Student: The target is [Ribosomal protein bS18]-alanine N-acetyltransferase from Shewanella, with this sequence: MIKPEPYIIRPLMEADLDAMAKIETSAHSHPWSLANLADCFGRLYHGIGLFVTQESMPETLVGFALVQQIVDEASLLDICISPERQGLGLGRQLMAQLIQDAISREAVVIMLEVRESNFGAIQLYQSLGFIEVSRRKNYYQTPIGNEDAILMDLALV
The starting binder is a nanobody, numbered straight along the chain shown: QVQLQESGGGLVQAGGSLRLSCAASGRTSSLAAMGWFRQAPGKEREFVATVLLVINFTVYADFVKGRFTLSRDNAKNMVYLQMNSLKPEDTAVYYCGAGKNLYLFRSAESYDYWGQGTQVTVSS

Folding the sequences together gives this model.
């Protein structure tokens, strides 16, 4: 492994939108549109970004997560890490922060949807206490066909 | 697989302070939460405070806000409860609990391991 880069996590700002779209496009086969990403800066949305701060250069966005919270129910709408930085535990760091933030906003549950083939993410979520609550057949489209979504909840209260 | 050992209880005057300690041993790498509950005579076990180890975040019950502080020593697998401004109503057996995930972390039923408890008595 190369030496660890220093990372910070901070709230996303609208100035981060273009960087978010680049990561979204590179990380997903059916990425959200720029307009969909832009909609997540409204009142009920809580976006966090993971940034590299090495050198005297401006920080570089390398991952993000988008949460919508309506009253006491939080939904993880999107989480992605730049492909060149996947496999380094950065998704877990984003999960840790979004859970802390949801608890601080008095959420009683955090909900998410995940592709059934994403075994690594599912294992991570289960280790945190997320439990499968249902499945939606053929929910995600892939280049080789459709796959199910697994709906998982972390009950906090 | 995980053993918890409490210490630091005792008798203290109202307004005084105590520091409880909980040492975890065994397969501690699987723990996601470690914290304190208390039980007064005739009452159910009540949530006091917990550190959510996997996300490094501490949560307190509303009644202890500002009086108790939970801290940890990661190298020693120790969790401490500093209790200040103690009241007679804080008299209870204090139990250290540890859980494997964050599911319902304010509920005693969600914790997998328990210590034997340590008595805290606050005299008026």
């Amino acid at each position: 492994m190369i030496k660890p880069e220093p990372y910070i996590i901070r709230p996303l700002m609208e100035a981060d939108l273009d960087a978010m779209a680049k990561i979204e496009t590179s990380a997903h086969s059916h990425p959200w549109s720029l307009a969909n990403l832009a909609d997540c800066f409204g009142r009920l949305y809580h976006g966090i970004g993971l940034f590299v701060t090495q050198e005297s250069m401006p920080e570089t966005l390398v991952g993000f997560a988008l949460v919508q919270q309506i009253v006491d129910e939080a939904s993880l709408l999107d989480i992605c890490i730049s492909p060149e930085r996947q496999g380094l535990g950065l998704g877990r760091q984003l999960m840790a922060q979004l859970i802390q933030d949801a608890i601080s906003r008095e959420a009683v549950v955090i909900m998410l949807e995940v592709r059934e083939s994403n075994f690594g993410a599912i294992q991570l979520y289960q280790s945190l206490g997320f439990i499968e609550v249902s499945r939606r057949k053929n929910y995600y489209q892939t280049p080789i066909g459709n796959e199910d979504a697994i709906l998982m909840d972390l009950a906090l209260v | 697989q995980v053993q918890l050992q409490e210490s630091g209880g005792g008798l203290v005057q109202a307004g005084g302070s105590l520091r409880l300690s909980c040492a975890a041993s065994g397969r501690t790498s699987s723990l996601a939460a470690m914290g304190w509950f208390r039980q007064a005579p005739g009452k159910e076990r009540e949530f006091v405070a917990t550190v959510l180890l996997v996300i490094n975040f501490t949560v307190y019950a509303d009644f202890v806000k500002g009086r108790f502080t939970l801290s940890r020593d990661n190298a020693k697998n120790m969790v401490y409860l500093q209790m200040n401004s103690l009241k007679p109503e804080d008299t209870a057996v204090y139990y250290c609990g540890a859980g494997k995930n964050l599911y319902l972390f304010r509920s005693a039923e969600s914790y997998d391991y328990w210590g034997q408890g340590t008595q805290v008595t606050v005299s008026s």
Tutor: Every structure and every verdict here comes from a structure prediction model; no assay has measured any of it.

Student: The first round pairs p.Asn56Ser with p.Phe57Ile, both in CDR2. Asn56 only grazes the target's Gln100, while Phe57 packs against the target's Gln100 and Ile103. Does this pair make the nanobody a weaker predicted binder of the target?
Tutor: Yes, weaker by prediction, so the baseline stays the starting design. The model finds no placement it trusts for either new residue. Isoleucine lacks phenylalanine's flat aromatic ring, which may cost contact with Ile103, but the round cannot separate the two edits.

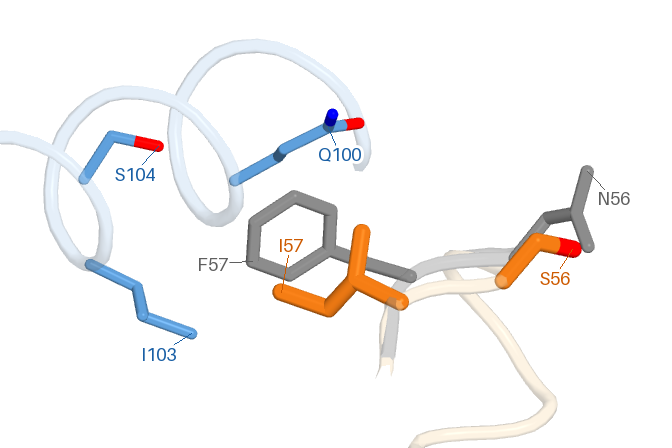
Binder edits p.Phe57Ile and p.Asn56Ser near the target's Gln100, Ile103 and Ser104, with old side chains gray, new ones orange and target residues blue. Here and below, any dashes link polar atoms that lie close in one sampled model; the text goes by what most predictions agree on, which may be fewer bonds.

Student: Next come p.Asn56Phe in CDR2 and p.Phe105Tyr in CDR3. Asn56 is the same light neighbor of the target's Gln100, and Phe105 packs on the target's Ile103. Can I order this pair without worrying about losing predicted binding?
Tutor: No, binding is predicted to drop, and the baseline is unchanged. Neither new side chain gets a reliable position. Tyrosine keeps the ring but adds a polar hydroxyl, possibly a poor match for greasy Ile103. The large phenylalanine at 56 could equally be at fault.

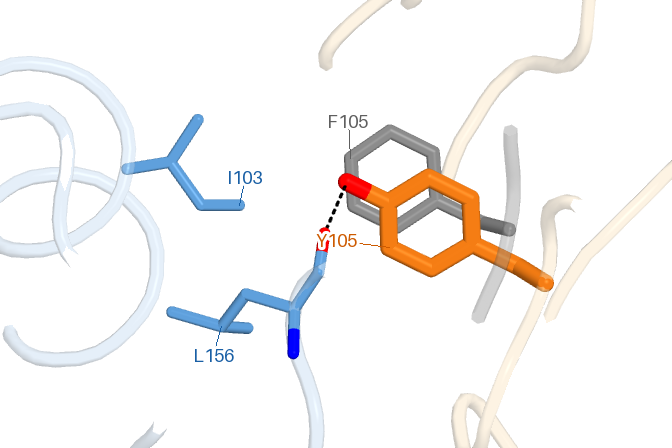
Binder edit p.Phe105Tyr beside the target's Ile103 and Leu156.

Student: This round has four edits: p.Leu52Phe and p.Ile55Tyr in CDR2, p.Lys100Leu and p.Tyr103Trp in CDR3. Leu52 and Lys100 lightly touch the target's Ile103 and Ser127. Ile55 packs on the target's Ala96, Ile99 and Gln100, and its backbone hydrogen-bonds to Gln100. Tyr103 packs on the target's Ile131 and Ala155. Does the variant bind the target less well than the baseline, by prediction?
Tutor: Yes, less well, so the baseline holds. The model cannot settle where any of the four new residues goes. Three of them are bulkier aromatics, so crowding is a fair guess, though no single edit can be blamed.

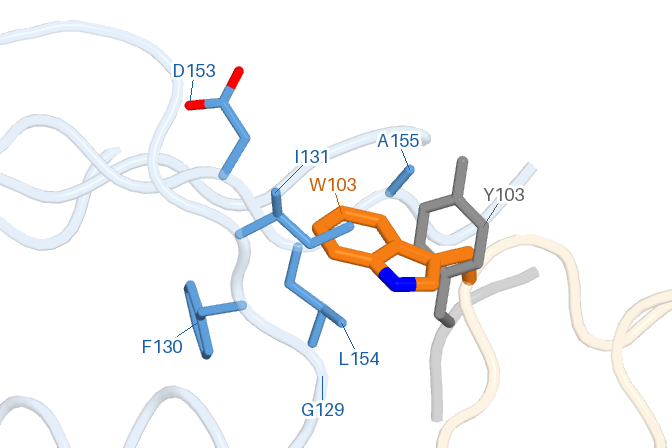
Binder edit p.Tyr103Trp, laid onto the earlier design's pose, with the target's Ile131, Asp153, Leu154 and Ala155.

Student: Now p.Ile55Val and p.Asn56Gly in CDR2, with p.Leu102Ala and p.Leu104Asp in CDR3. Ile55 and Asn56 have the contacts already described. Leu102 packs on the target's Ile99 and shares a backbone hydrogen bond with Leu128. Leu104 packs on the target's Ala155 and Val157 and shares a backbone hydrogen bond with Ala155. I'm deciding whether to order this variant: is it predicted to bind better or worse than the baseline?
Tutor: Worse; predicted binding falls and the baseline stays. None of the four has a dependable modelled position. Aspartate puts a negative charge where leucine met greasy residues, a plausible problem, but three other side chains shrink at the same time.

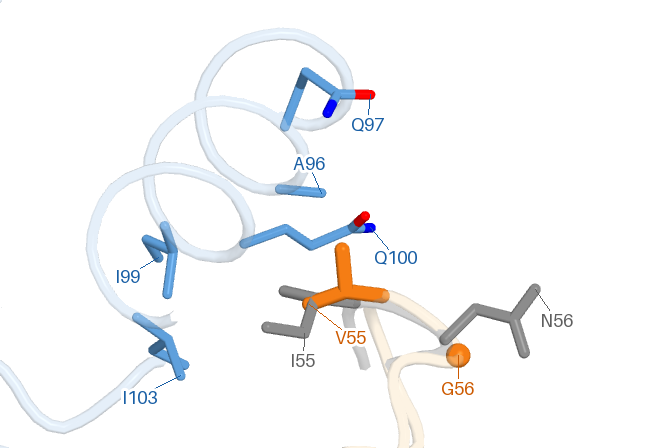
Binder edits p.Ile55Val and p.Asn56Gly, laid onto the earlier design's pose, near the target's Ala96, Ile99 and Gln100.

Student: The next set is p.Val54Phe and p.Phe57Leu in CDR2, and p.Asn101Ser and p.Arg106Ile in CDR3. Val54 brushes the target's Arg92, Ala96 and Leu128; Phe57 packs on Gln100 and Ile103; Asn101 packs on Gly129; and Arg106's side chain hydrogen-bonds to the backbone of Leu156. If it isn't too much trouble, is this set likely to hurt the predicted interaction?
Tutor: Yes, it likely hurts it, and the baseline remains. All four new residues are left without a clear pose. Isoleucine's side chain cannot hydrogen-bond as arginine's does, so that link to Leu156 is probably lost. How much this matters among four edits is unknown.

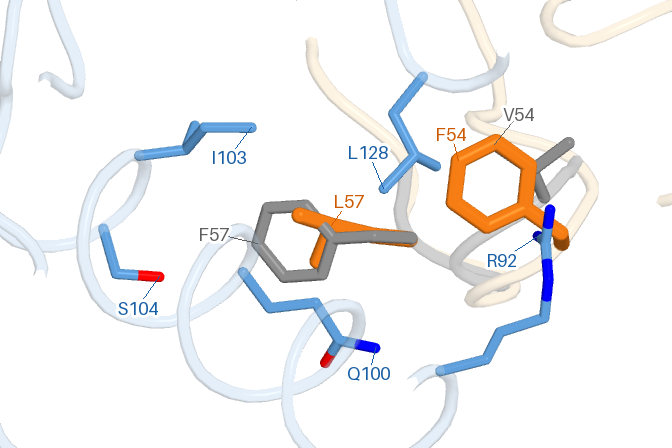
Binder edits p.Val54Phe and p.Phe57Leu, laid onto the earlier design's pose, near the target's Arg92, Gln100, Ile103 and Leu128.

Student: Here is a single edit, p.Tyr103Val in CDR3, where Tyr103 packs on the target's Ile131 and Ala155. True or false: this variant is predicted to outperform the baseline in binding the target?
Tutor: False, it is predicted to underperform, and the baseline stays. Valine's placement is uncertain in the model. It is greasy but much smaller than tyrosine, so it probably covers less of the target. With nothing else changed, the drop belongs to this edit.

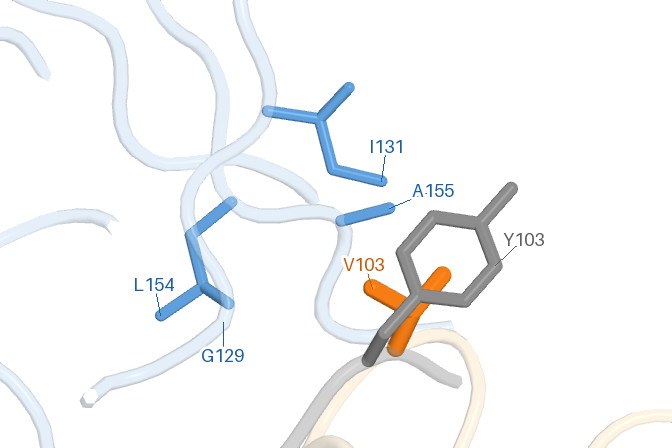
Binder edit p.Tyr103Val near the target's Ile131, Leu154 and Ala155.

Student: This round joins p.Leu102Ile and p.Ala108Pro, both in CDR3. Leu102 packs on the target's Ile99 and has the backbone hydrogen bond with Leu128; Ala108 has no steady contact. Does the pair make this a weaker predicted binder?
Tutor: No, a stronger one by prediction, and it becomes the baseline. Ile102 now packs on the target's Leu154 instead, and Tyr103 gains contact with Leu154 too. Pro108 still touches nothing steadily. Proline stiffens a backbone, which may help the loop, but the two edits' shares can't be separated.

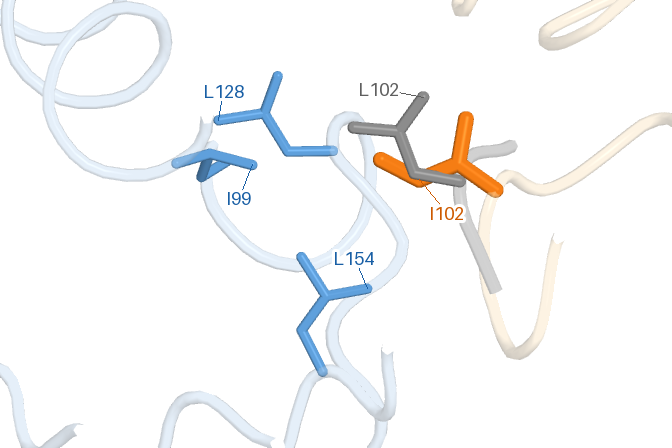
Binder edit p.Leu102Ile near the target's Ile99, Leu128 and Leu154.

Student: On that new baseline, take p.Leu104Val alone. Leu104 still packs on the target's Ala155 and Val157 and keeps its backbone hydrogen bond with Ala155. Can I order it without worrying about losing predicted binding?
Tutor: No, predicted binding drops by a wide margin, so the baseline stays. The model gives Val104 no trustworthy position. Valine is also greasy and only slightly smaller, so the contacts don't explain so steep a fall.

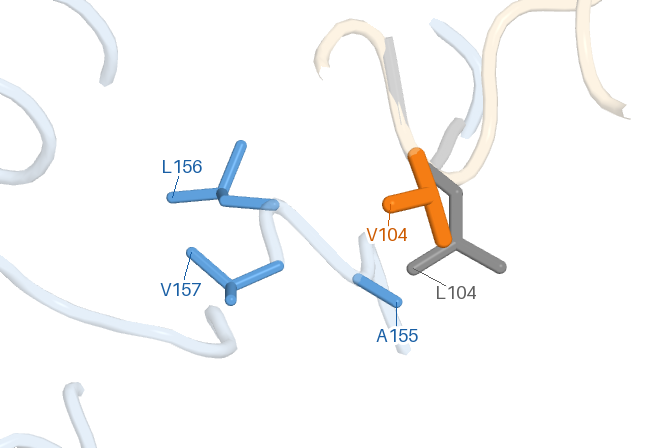
Binder edit p.Leu104Val, laid onto the earlier design's pose, near the target's Ala155, Leu156 and Val157.

Student: Next are p.Phe105Leu and p.Arg106Lys in CDR3. Phe105 now packs on the target's Ile103 and Leu156, and Arg106's side chain hydrogen-bonds to the backbone of Leu156. Does this variant bind less well than the baseline, by prediction?
Tutor: Yes, much less well, and the baseline is kept. Both new residues lack a confident placement. Lysine preserves the positive charge, so losing the aromatic ring at 105 may be the costlier change, but that is only a guess from a paired round.

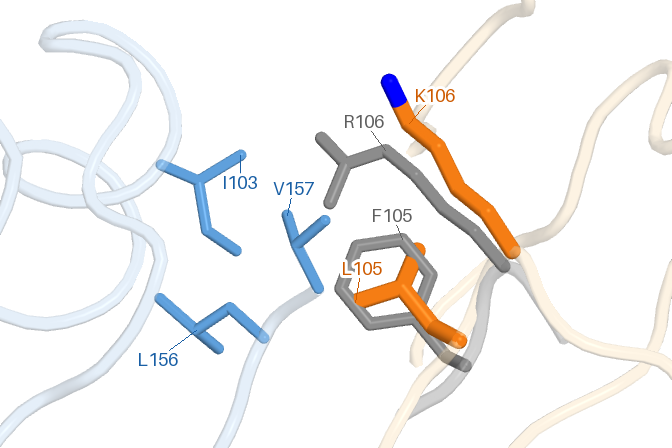
Binder edits p.Phe105Leu and p.Arg106Lys, laid onto the earlier design's pose, near the target's Ile103, Leu156 and Val157.

Student: What about p.Phe105Leu with p.Arg106Ile instead? The original residues and their contacts are the same as in the last round. Is it predicted to bind better or worse than the baseline?
Tutor: Worse, again by a wide margin; the baseline stays. Neither replacement is placed with confidence. This pair loses both the aromatic ring and arginine's charged, hydrogen-bonding side chain, a likely double cost that can't be divided between them.

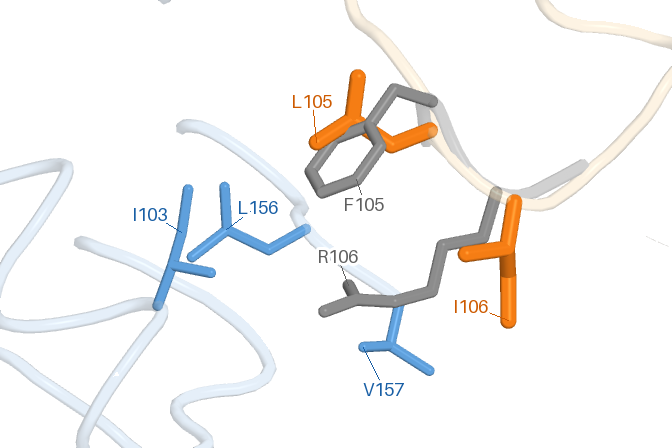
Binder edits p.Arg106Ile and p.Phe105Leu, laid onto the earlier design's pose, near the target's Ile103, Leu156 and Val157.

Student: Now p.Asn101Tyr and p.Leu104Met, both in CDR3. Asn101 makes only slight contact with the target's Gly129 in this baseline, and Leu104 has its packing and backbone hydrogen bond as before. Could you tell me whether the pair is likely to hurt the predicted interaction?
Tutor: Yes, it likely hurts it badly, so the baseline remains. The model is unsure where either residue sits. Methionine is greasy like leucine, and Asn101 had little contact to lose, so the contacts don't account for the size of the drop.

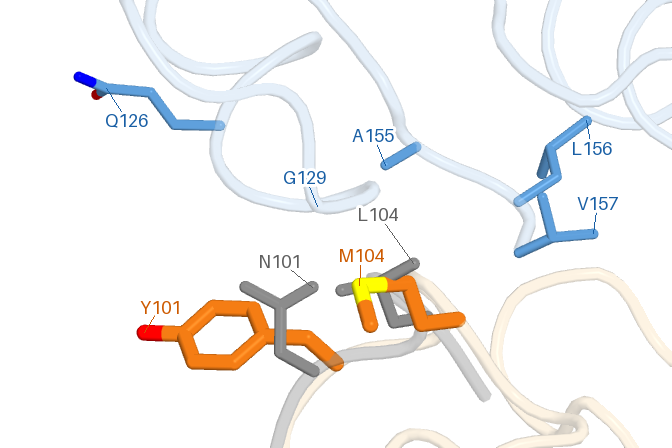
Binder edits p.Leu104Met and p.Asn101Tyr near the target's Gly129, Ala155 and Val157.

Student: Consider p.Leu104Gly alone. It removes the side chain that packs on the target's Ala155 and Val157. True or false: it is predicted to outperform the baseline?
Tutor: True, it is predicted to outperform it, and it becomes the baseline. Gly104 keeps the backbone hydrogen bond with the target's Ala155 but loses the packing, while the binder's Ile102 gains contact with Leu128. Glycine has no side chain to fit in, which may be why it is tolerated; the contacts don't fully explain the gain.

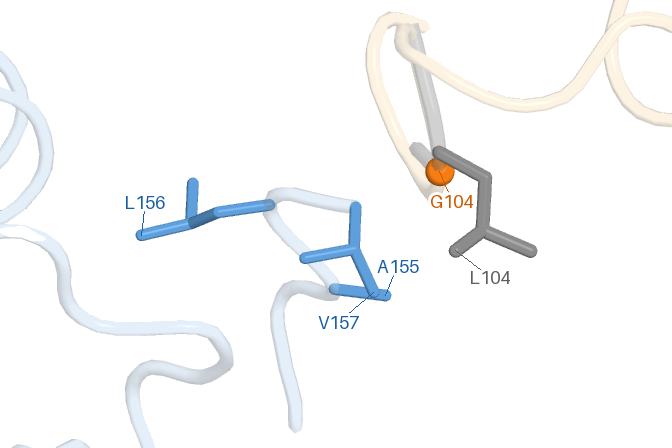
Binder edit p.Leu104Gly near the target's Ala155, Leu156 and Val157.

Student: Next, p.Asn101Ile and p.Ser107Asn in CDR3. Asn101 packs on the target's Gly129, and Ser107's side chain hydrogen-bonds to the backbone of Val157. Does this pair make a weaker predicted binder?
Tutor: No, predicted binding is about the same, and the baseline is not replaced. Ile101 now lightly touches the target's Ile131, and Asn107 only skims Val157. The lost contacts don't show up as a loss overall, and the pair can't say whether one edit offsets the other.

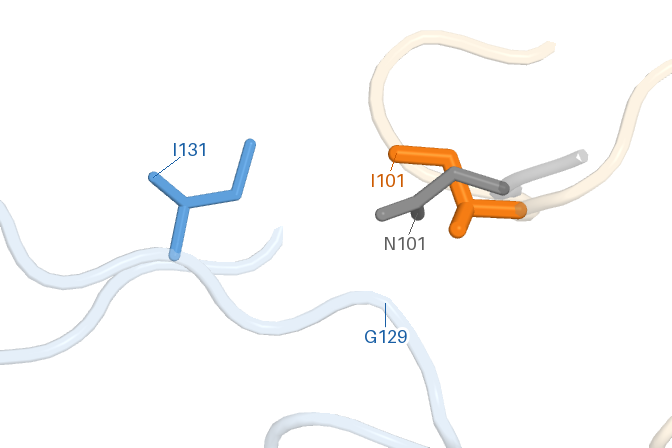
Binder edit p.Asn101Ile near the target's Gly129 and Ile131.

Student: This round combines p.Tyr103Arg and p.Ser107Arg in CDR3. Tyr103 packs on the target's Ile131, Leu154 and Ala155; Ser107 has its side-chain hydrogen bond to Val157's backbone. Can I order the pair without worrying about losing predicted binding?
Tutor: Yes, binding is predicted to improve, and this is the new baseline. Arg103 still packs on Ile131 and Ala155, and adds a salt bridge with the target's Asp153 and a hydrogen bond to its backbone. Arg107 keeps the Val157 hydrogen bond and packs there too, though Ile102 loses Leu128. Opposite charges meeting at Asp153 probably help, but the arginines arrive together.

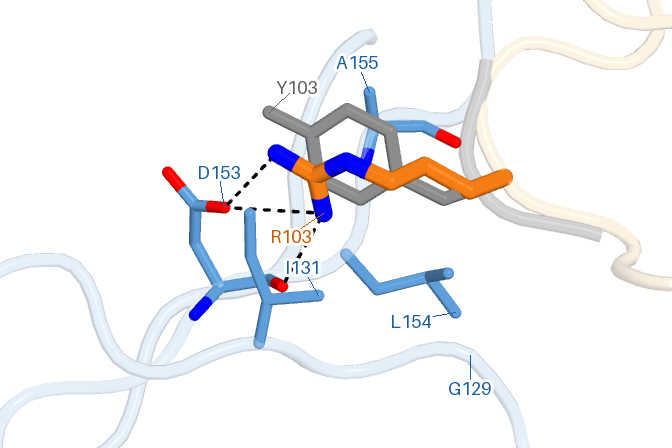
Binder edit p.Tyr103Arg near the target's Ile131, Asp153, Leu154 and Ala155.

Student: Four edits now: p.Met34Val in CDR1, p.Leu53Ile and p.Val54Ala in CDR2, and p.Ser110Ala in CDR3. Only Val54 reaches the target, lightly, at Arg92 and Leu128. Does this variant bind less well than the baseline, by prediction?
Tutor: No, it is predicted to bind better, and it becomes the baseline. Ala54 keeps the same light touches and the other three still have no steady contact. Elsewhere, Arg103 gains a hydrogen bond to the backbone of the target's Gly129. The edits may act indirectly, but the contacts don't show how, or which one matters.

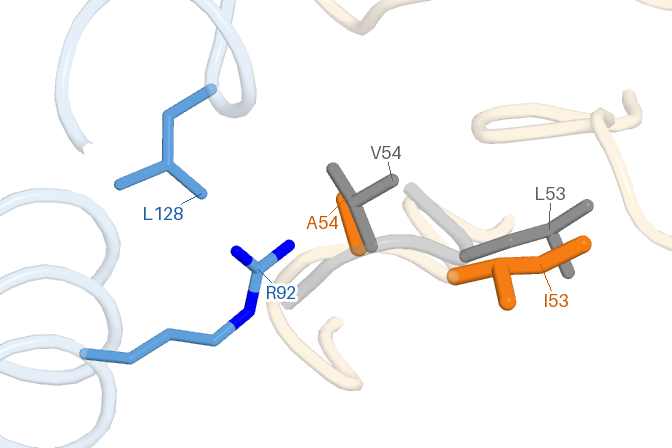
Binder edits p.Val54Ala and p.Leu53Ile near the target's Arg92 and Leu128.

Student: And p.Arg107Trp alone, in CDR3? Arg107's side chain hydrogen-bonds to the backbone of the target's Val157 and packs on that residue. Is it predicted to bind better or worse than the baseline?
Tutor: Worse; predicted binding drops, and the baseline stands. Trp107 keeps both the hydrogen bond and the packing, so the contacts don't explain the result. The loss of arginine's positive charge is one possible reason.

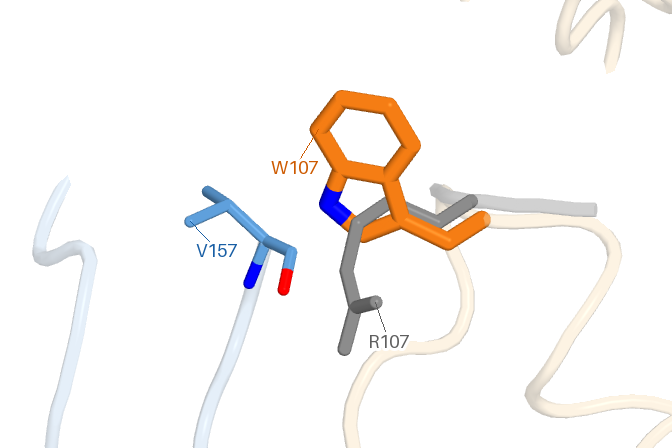
Binder edit p.Arg107Trp near the target's Val157.

Student: Which design is the overall best, then?
Tutor: The one from the four-edit round with p.Met34Val, p.Leu53Ile, p.Val54Ala and p.Ser110Ala, predicted to be far better than the start: QVQLQESGGGLVQAGGSLRLSCAASGRTSSLAAVGWFRQAPGKEREFVATVLIAINFTVYADFVKGRFTLSRDNAKNMVYLQMNSLKPEDTAVYYCGAGKNIRGFRRPEAYDYWGQGTQVTVSS

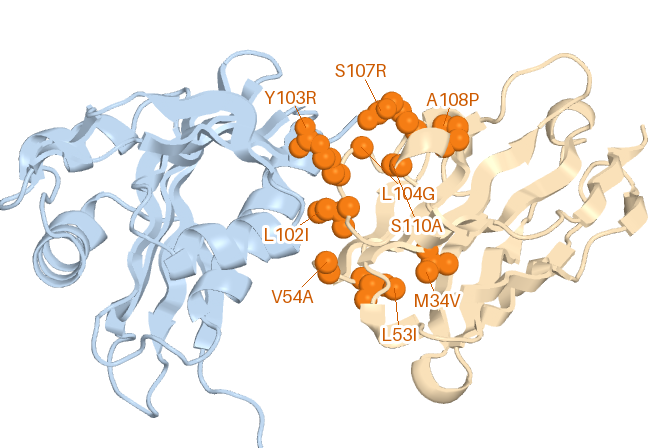
The whole final complex, with the target pale blue, the binder pale orange and side chains that differ from the start as orange spheres.

Student: So what does this target want from a binder?
Tutor: The predictions favor a greasy CDR2 edge, with Ile55 and Phe57 against the target's Ala96, Ile99, Gln100 and Ile103. Every replacement tried at either position does worse, though always alongside other edits. In CDR3, they favor isoleucine at 102, on the target's Leu154, and an aromatic phenylalanine at 105, on Ile103 and Leu156; both lessons rest on combined edits.

Position 103 needs reach: valine alone is worse, while arginine, in a winning pair, can pack and also meet the negative charge of Asp153. Position 104 favors glycine, whose backbone still bonds to Ala155; valine alone is far worse, and methionine and aspartate fail in company. Arginine suits 106 and 107, near the backbone of Leu156 and Val157. Tryptophan alone at 107 is worse, while the evidence at 106 comes only from combinations. Asn101 looks more flexible, since isoleucine there is part of a tie.

What to avoid, then, is shrinking 103, putting valine at 104, or giving up the ring at 105 or the arginine at 106. And a preserved contact is no guarantee, as tryptophan at 107 shows.